Engineer: The binder covers a surface formed by an N-terminal loop, strands and a helix on a type II toxin-antitoxin system MqsA family antitoxin from Bacillota.

The target sequence is MRCLLCKSAMENKCTNYIADLGNRIIVIHNVPTQVCSQCGEKSYSFDVSVRIQKLINQVKDIISGIAELSYSEVS

The starting 83-residue minibinder is DDENLPASLPIKVLLKKGTIETFLIQNHKGTVWFSEALVKASPEVIRETIKILKETAKKLKKQAKVIEKMIRNLKIFLKIKLQ

Computed backbone of the complex, before any changes:
């Protein structure tokens, strides 16, 4: 897959996804991500994007401060 | 150069609040991919993206109809040449 911005090759990596909701921060570890080798732009498949949002929705009203989750685990 | 070019459409979305941001969406091997900017976008920006994609799809359908006529005419002409 090529980056839509710079057309460089994308690399399959696991990255940290960080959602800053103001008074709470959610970090999701080991997210399957396509990362541009030149500009660092990140892209997520639709299924990964949906799971990211579902994980955020599950914890955003429960936690205060910082929550750390693994993409592949449910706790 | 995208191997799935007919199904891959780079999209830029103009924010109505005066900030131009690039939100990227593409299809690669039958999977739709979102840029991080799109995943983090507000519902308002996502709705505007959908509107732009609908308008783009309408324009592409018009273009496809023109191309289909060109194909039909060429098939007829080829038949005549082969006589």
């Amino acid at each position: 897959m090529r980056c839509l911005l710079c057309k460089s090759a994308m690399e399959n990596k696991c990255t940290n996804y960080i959602a800053d909701l103001g008074n709470r921060i959610i970090v999701i570890h080991n997210v399957p991500t396509q990362v541009c080798s030149q500009c660092g732009e990140k892209s997520y498949s639709f299924d990964v994007s949906v799971r990211i949002q579902k994980l955020i929705n599950q914890v955003k009203d429960i936690i205060s401060g910082i929550a750390e989750l693994s993409y592949s685990e449910v706790s | 150069d995208d191997e799935n070019l007919p199904a891959s459409l780079p999209i830029k979305v103009l924010l109505k609040k005066g900030t131009i941001e690039t939100f990227l969406i593409q299809n690669h091997k039958g999977t739709v991919w979102f840029s991080e900017a799109l995943v983090k976008a507000s519902p308002e920006v996502i709705r505007e993206t959908i509107k732009i994609l609908k308008e783009t799809a309408k324009k592409l359908k018009k273009q496809a109809k023109v191309i289909e006529k060109m194909i039909r005419n060429l098939k007829i002409f080829l038949k005549i040449k082969l006589q």

Analyst: Every structure and binding outcome here is computed, with nothing measured. Each trial mutates the running best binder and is compared with it.

Engineer: Trial 1 makes F34E and S35N in the binder's third strand. F34 pairs its backbone with target Y44 and packs on F46 and S49, while S35 grazes target K42 and S43. Which direction does binding move?

Analyst: Sharply downward, in the prediction, and no reliable pose emerges. A charge beside the target's F46 ring may be costly, though S35N could share the blame.

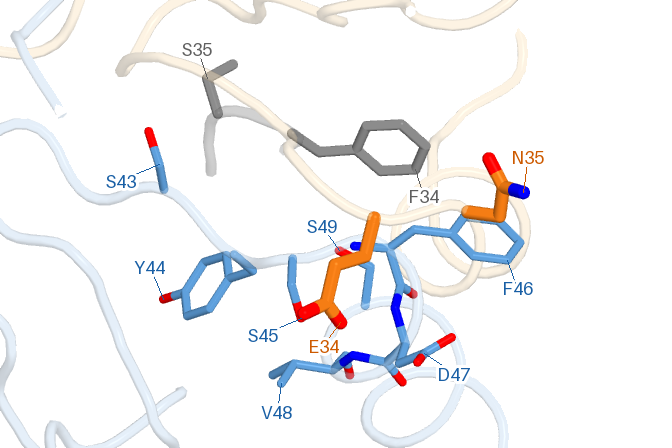
F34E and S35N are laid onto the earlier pose near target Y44, F46 and S49, with old side chains gray, new ones orange and target residues blue. Dashes in these pictures mark polar contacts in a single prediction; the text counts only contacts that most of the models share.

Engineer: Trial 2 combines L5M, in a binder loop without steady contact, and W33H. Strand residue W33 lies against target M1, Q34, S43, Y44 and S45. Does the variant gain or lose affinity?

Analyst: Neither; predicted affinity is about unchanged. H33 gives up target S43 but hydrogen-bonds to Q34, and binder Q26 bonds to target R2's backbone. Polar contacts may offset lost packing. Neither mutation is kept.

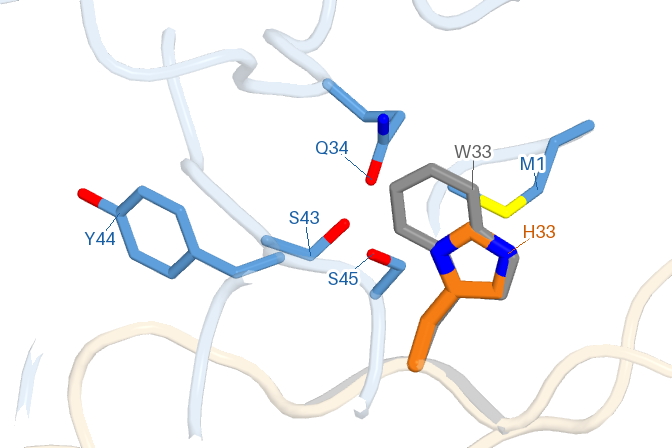
W33H is shown with target M1, Q34, S43, Y44 and S45.

Engineer: Binder Q26, in the second strand, rests on target M1 and L4. Would Q26N, trial 3, compromise the hold?

Analyst: Yes, the predicted hold weakens, and the pose becomes uncertain. Asparagine keeps the amide but is a carbon shorter, so reach probably matters.

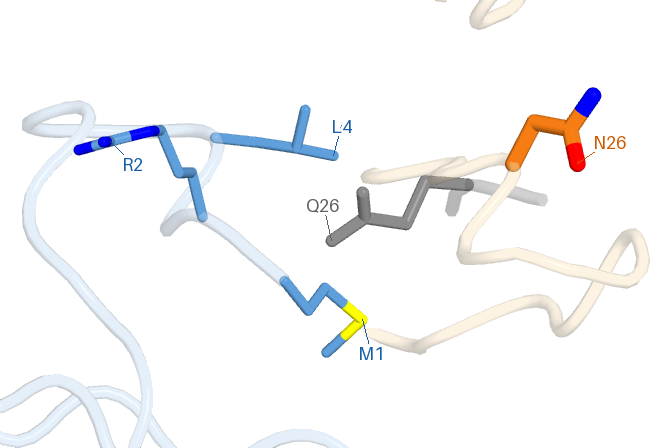
Q26N is laid onto the earlier pose beside target M1, R2 and L4.

Engineer: Trial 4 pairs L24F with K61P. Second-strand L24 packs against target L4 and L5; K61, in the third helix, has no lasting contact. Is binding worse or better?

Analyst: Far better, as modelled, and both mutations enter the running best. F24 keeps both leucines, binder S8 reaches target L4, and binder N73 and I76 meet target F46. P61 stays off the target, but proline disrupts helices and might reposition this one. Neither mutation can be credited separately.

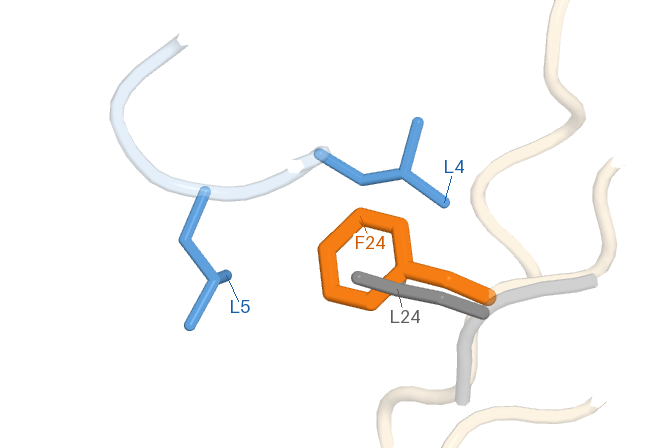
L24F is shown against target L4 and L5.

Engineer: Trial 5 is F34R alone, replacing the ring that lies on target F46 and S49. Which way does binding go?

Analyst: Steeply downward, by prediction. R34 only brushes target L4, K42 and S43, and the backbone pairing with Y44 disappears. Binder S8 and F24 lose the target's leucines, while L38 and V39 find new partners. The charge apparently displaces the strand.

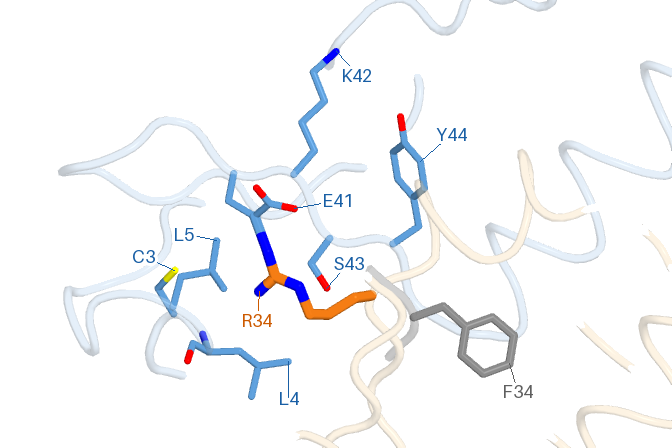
F34R is shown near target L4, K42, S43 and Y44.

Engineer: Trial 6 makes I25V and E36I. Strand residue I25 skims target L4. E36, in the first helix, pairs its backbone with target K42, packs on K42 and Y44, and hydrogen-bonds to Y44. Is affinity gained or lost?

Analyst: Much predicted affinity is lost. V25 still skims target L4, though binder S8 leaves it. I36 keeps the backbone pairing and Y44 packing, but loses the Y44 hydrogen bond and K42 packing. That suggests glutamate's polar tip matters, although I25V may contribute.

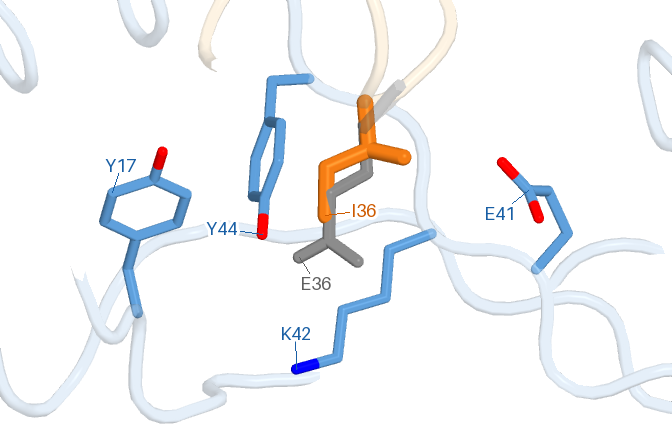
E36I is shown with target Y17, E41, K42 and Y44.

Engineer: Trial 7 is S35T with K81H. S35 lightly touches target E41, K42 and S43; third-helix K81 packs against and hydrogen-bonds to target Q53. Would the hold suffer?

Analyst: Yes, it is expected to loosen. T35 remains a glancing contact, now including target L4. H81 stays on Q53 without the hydrogen bond, perhaps lacking lysine's reach, but either mutation could be responsible.

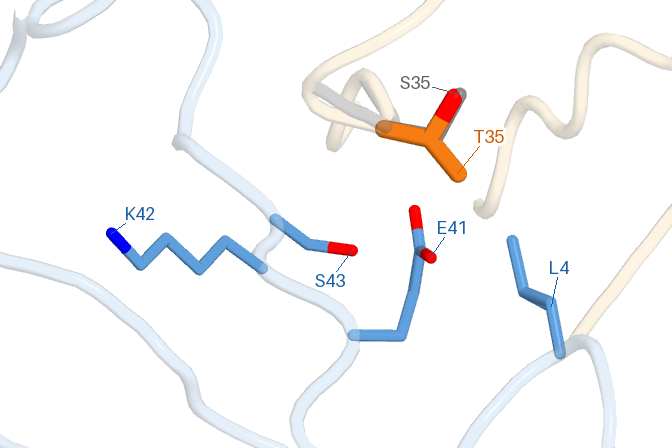
S35T is shown beside target L4, E41, K42 and S43.

Engineer: Binder I76, in the third helix, leans on target F46. Is binding worse or better with I76E in trial 8?

Analyst: Neither; the prediction hardly moves, so I76 stays. E76 still meets the ring, possibly using its carbon stem while the charge faces water.

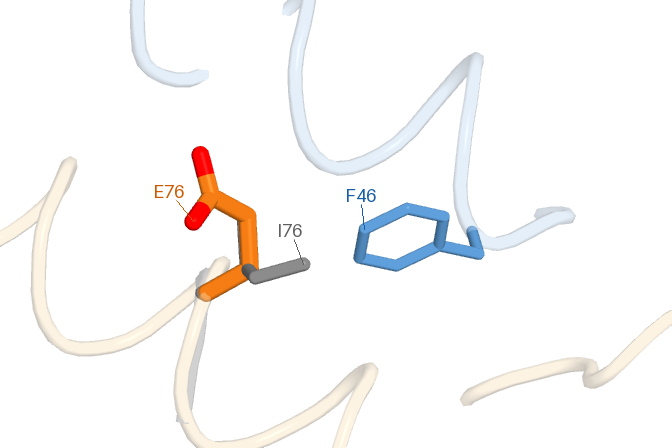
I76E is shown next to target F46.

Engineer: Trial 9 combines F24L, at the contact with target L4 and L5, and E36M, at the bonds to target K42 and Y44. Where does binding head?

Analyst: Far downward, as computed. L24 keeps only target L4, and M36 has no stable contact. Binder V39 leaves target Y44, and binder K40 loses its bond to target I18's backbone. Losing glutamate may unseat the first helix, though the pairing prevents firm attribution.

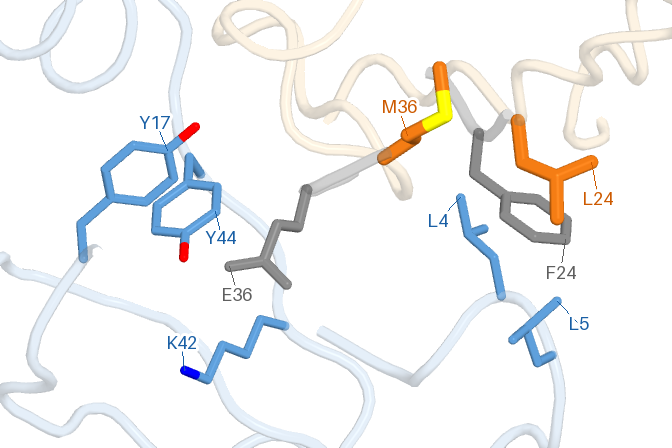
E36M and F24L are shown with target L4, L5, Y17, K42 and Y44.

Engineer: Trial 10 is F24D alone, swapping the ring on target L4 and L5 for an acid. Does affinity rise or fall?

Analyst: Neither; modelled affinity is similar, and F24 stays. D24 retains target L4, and binder Q26 gains the bond to target R2's backbone. The ring seems dispensable, which cautions against crediting it with the gain in trial 4.

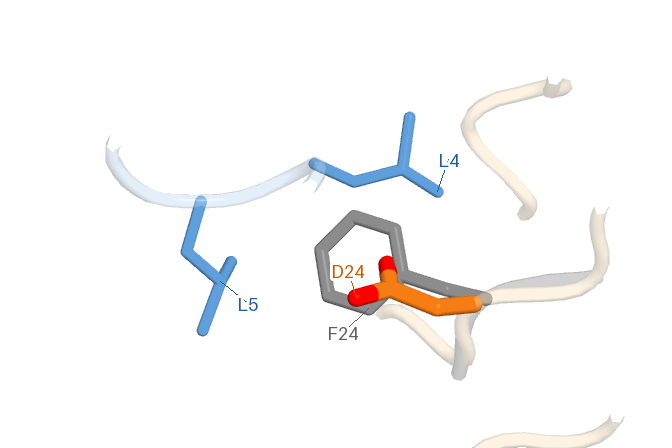
F24D is shown beside target L4 and L5.

Engineer: Binder S8, in the first strand, sits against target L4. Would S8G, trial 11, compromise the hold?

Analyst: Unlikely; the predicted hold stays about the same, and S8 is retained. G8 scarcely reaches target L4, and binder Q26 again bonds to target R2. The serine contact looks peripheral.

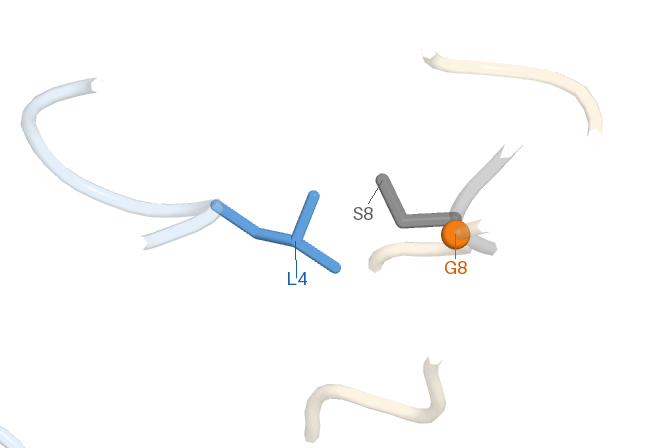
S8G is shown near target L4.

Engineer: Trial 12 makes W33H by itself, where tryptophan covers target M1, Q34, S43, Y44 and S45. Is binding worse or better?

Analyst: Better, in the prediction, and H33 joins the running best. It keeps all that packing except S43 and hydrogen-bonds to target Q34, while binder Q26 bonds to target R2. A smaller polar ring plausibly suits this partly polar patch. Trial 2 had similar contacts without a gain, so L5M or the different background may matter.

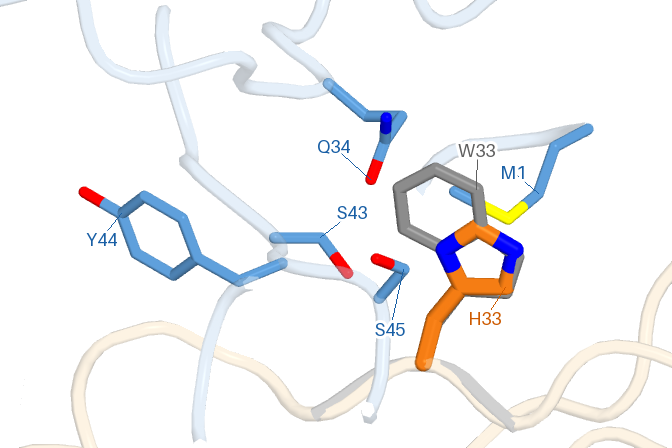
W33H is shown among target M1, Q34, S43, Y44 and S45.

Engineer: Third-helix I80 packs on target V50, Q53 and K54, and its backbone bonds to target N57. Which direction does I80L move binding in trial 13?

Analyst: Nowhere; the prediction stays flat, and I80 remains. L80 keeps those contacts, probably because it is similarly sized and nonpolar, although binder K81 loses its hydrogen bond to target Q53.

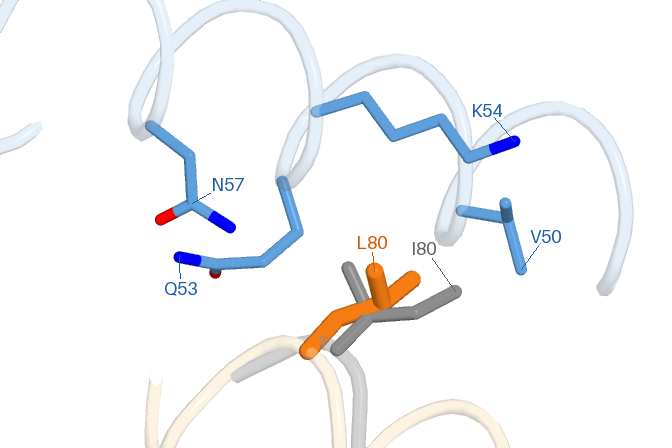
I80L is shown against target V50, Q53, K54 and N57.

Engineer: Binder F77, on the same helix, rests on target S49. Does F77S gain or lose affinity in trial 14?

Analyst: It loses predicted affinity. S77 makes no steady contact, binder F34 leaves target S49, and binder H33 stops packing on target Q34. The large ring may both touch the target and brace the binder's strand.

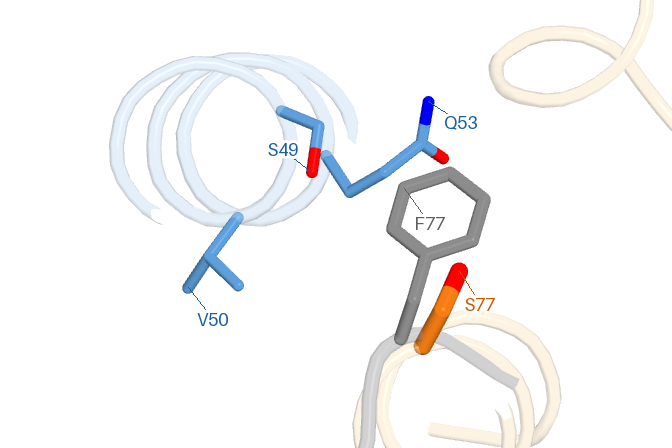
F77S is shown near target S49, V50 and Q53.

Engineer: Trial 15 is I80V, shrinking the side chain on target V50, Q53 and K54. Would that weaken the hold?

Analyst: Unlikely; the computed hold is comparable, and the running best stands. V80 loses target V50, but binder F77 picks it up, perhaps compensating.

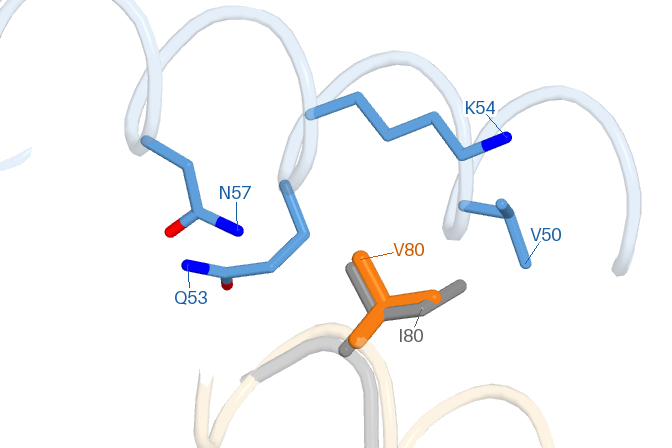
I80V is shown with target V50, Q53, K54 and N57.

Engineer: Trial 16 is F34L. In the running best, F34 has backbone bonds to target S43 and Y44 and packs on F46 and S49. Worse or better?

Analyst: Neither, as predicted, so F34 stays. L34 keeps only the Y44 pairing; binder H33 loses its packing on target Q34, and binder F77 gains target V50. Unlike the charged replacements, a nonpolar one apparently keeps the strand seated.

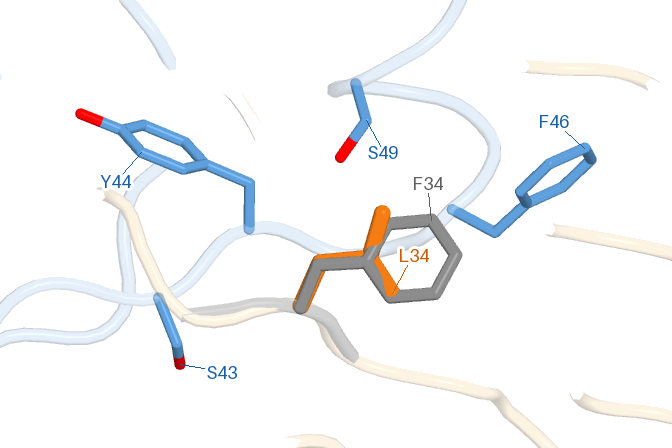
F34L is shown beside target S43, Y44, F46 and S49.

Engineer: Trial 17 is I80F, enlarging the side chain that meets target V50, Q53 and K54. Which way does binding move?

Analyst: It stays level in the prediction, and I80 is kept. F80 preserves the same contacts, while binder K81 loses its bond to target Q53. This site seems to accept various nonpolar sizes.

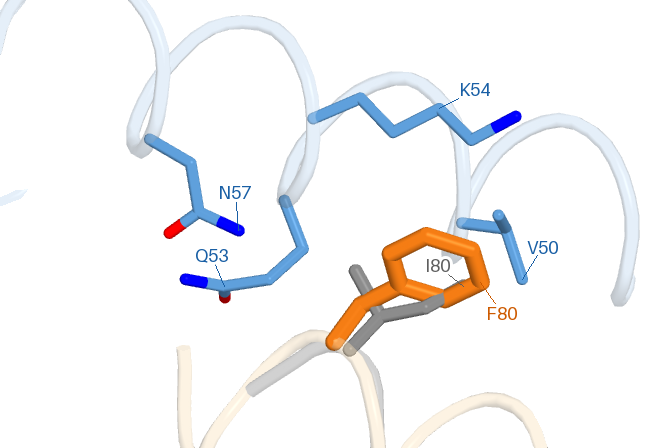
I80F is shown against target V50, Q53, K54 and N57.

Engineer: Trial 18 joins F24V and V32I. F24 lies on target L4 and L5; third-strand V32 pairs its backbone with target F46. Is affinity gained or lost?

Analyst: Lost, according to the prediction. I32 keeps the pairing, V24 holds only target L4, and binder Q26 and H33 lose packing on target L4 and Q34, respectively. Since aspartate is tolerated at binder position 24, losing the ring is an insufficient explanation, and the contacts leave the cause unclear.

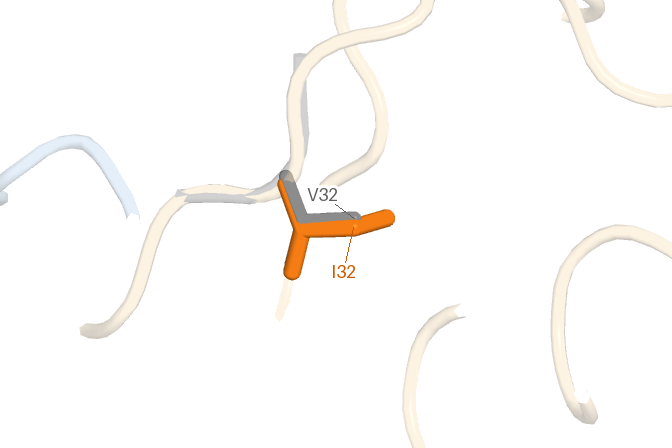
V32I is shown with no target residue close enough to be drawn.

Engineer: Which design is best overall?

Analyst: The one from trial 12, carrying L24F, K61P and W33H. It is predicted to bind far better than the start, with a confidently modelled interface.

Its sequence is DDENLPASLPIKVLLKKGTIETFFIQNHKGTVHFSEALVKASPEVIRETIKILKETAKKLPKQAKVIEKMIRNLKIFLKIKLQ

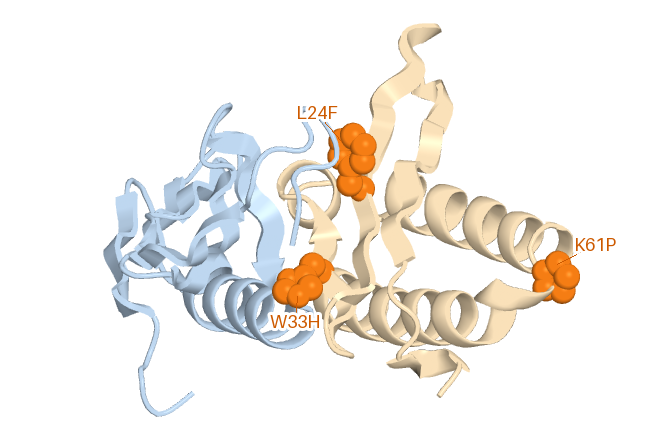
The final complex shows the target in pale blue, the binder in pale orange and the changed side chains as orange spheres.

Engineer: What does this target want from a binder?

Analyst: The predictions favor backbone pairing from binder positions 32, 34 and 36 to target F46, Y44 and K42. Along that stretch, they favor histidine at 33 for target Q34, a nonpolar residue at 34 and, judging from paired mutations, glutamate at 36. On either side, they favor binder Q26 reaching the target's N-terminal loop and bulky F77 against its helix. F24 and P61 help as a pair, though binder positions 8, 24 and 76 each tolerate a substitution, and 80 accepts several nonpolar ones. The changes to avoid are charge at binder position 34, shortening Q26, shrinking F77 to serine and, probably, making E36 nonpolar.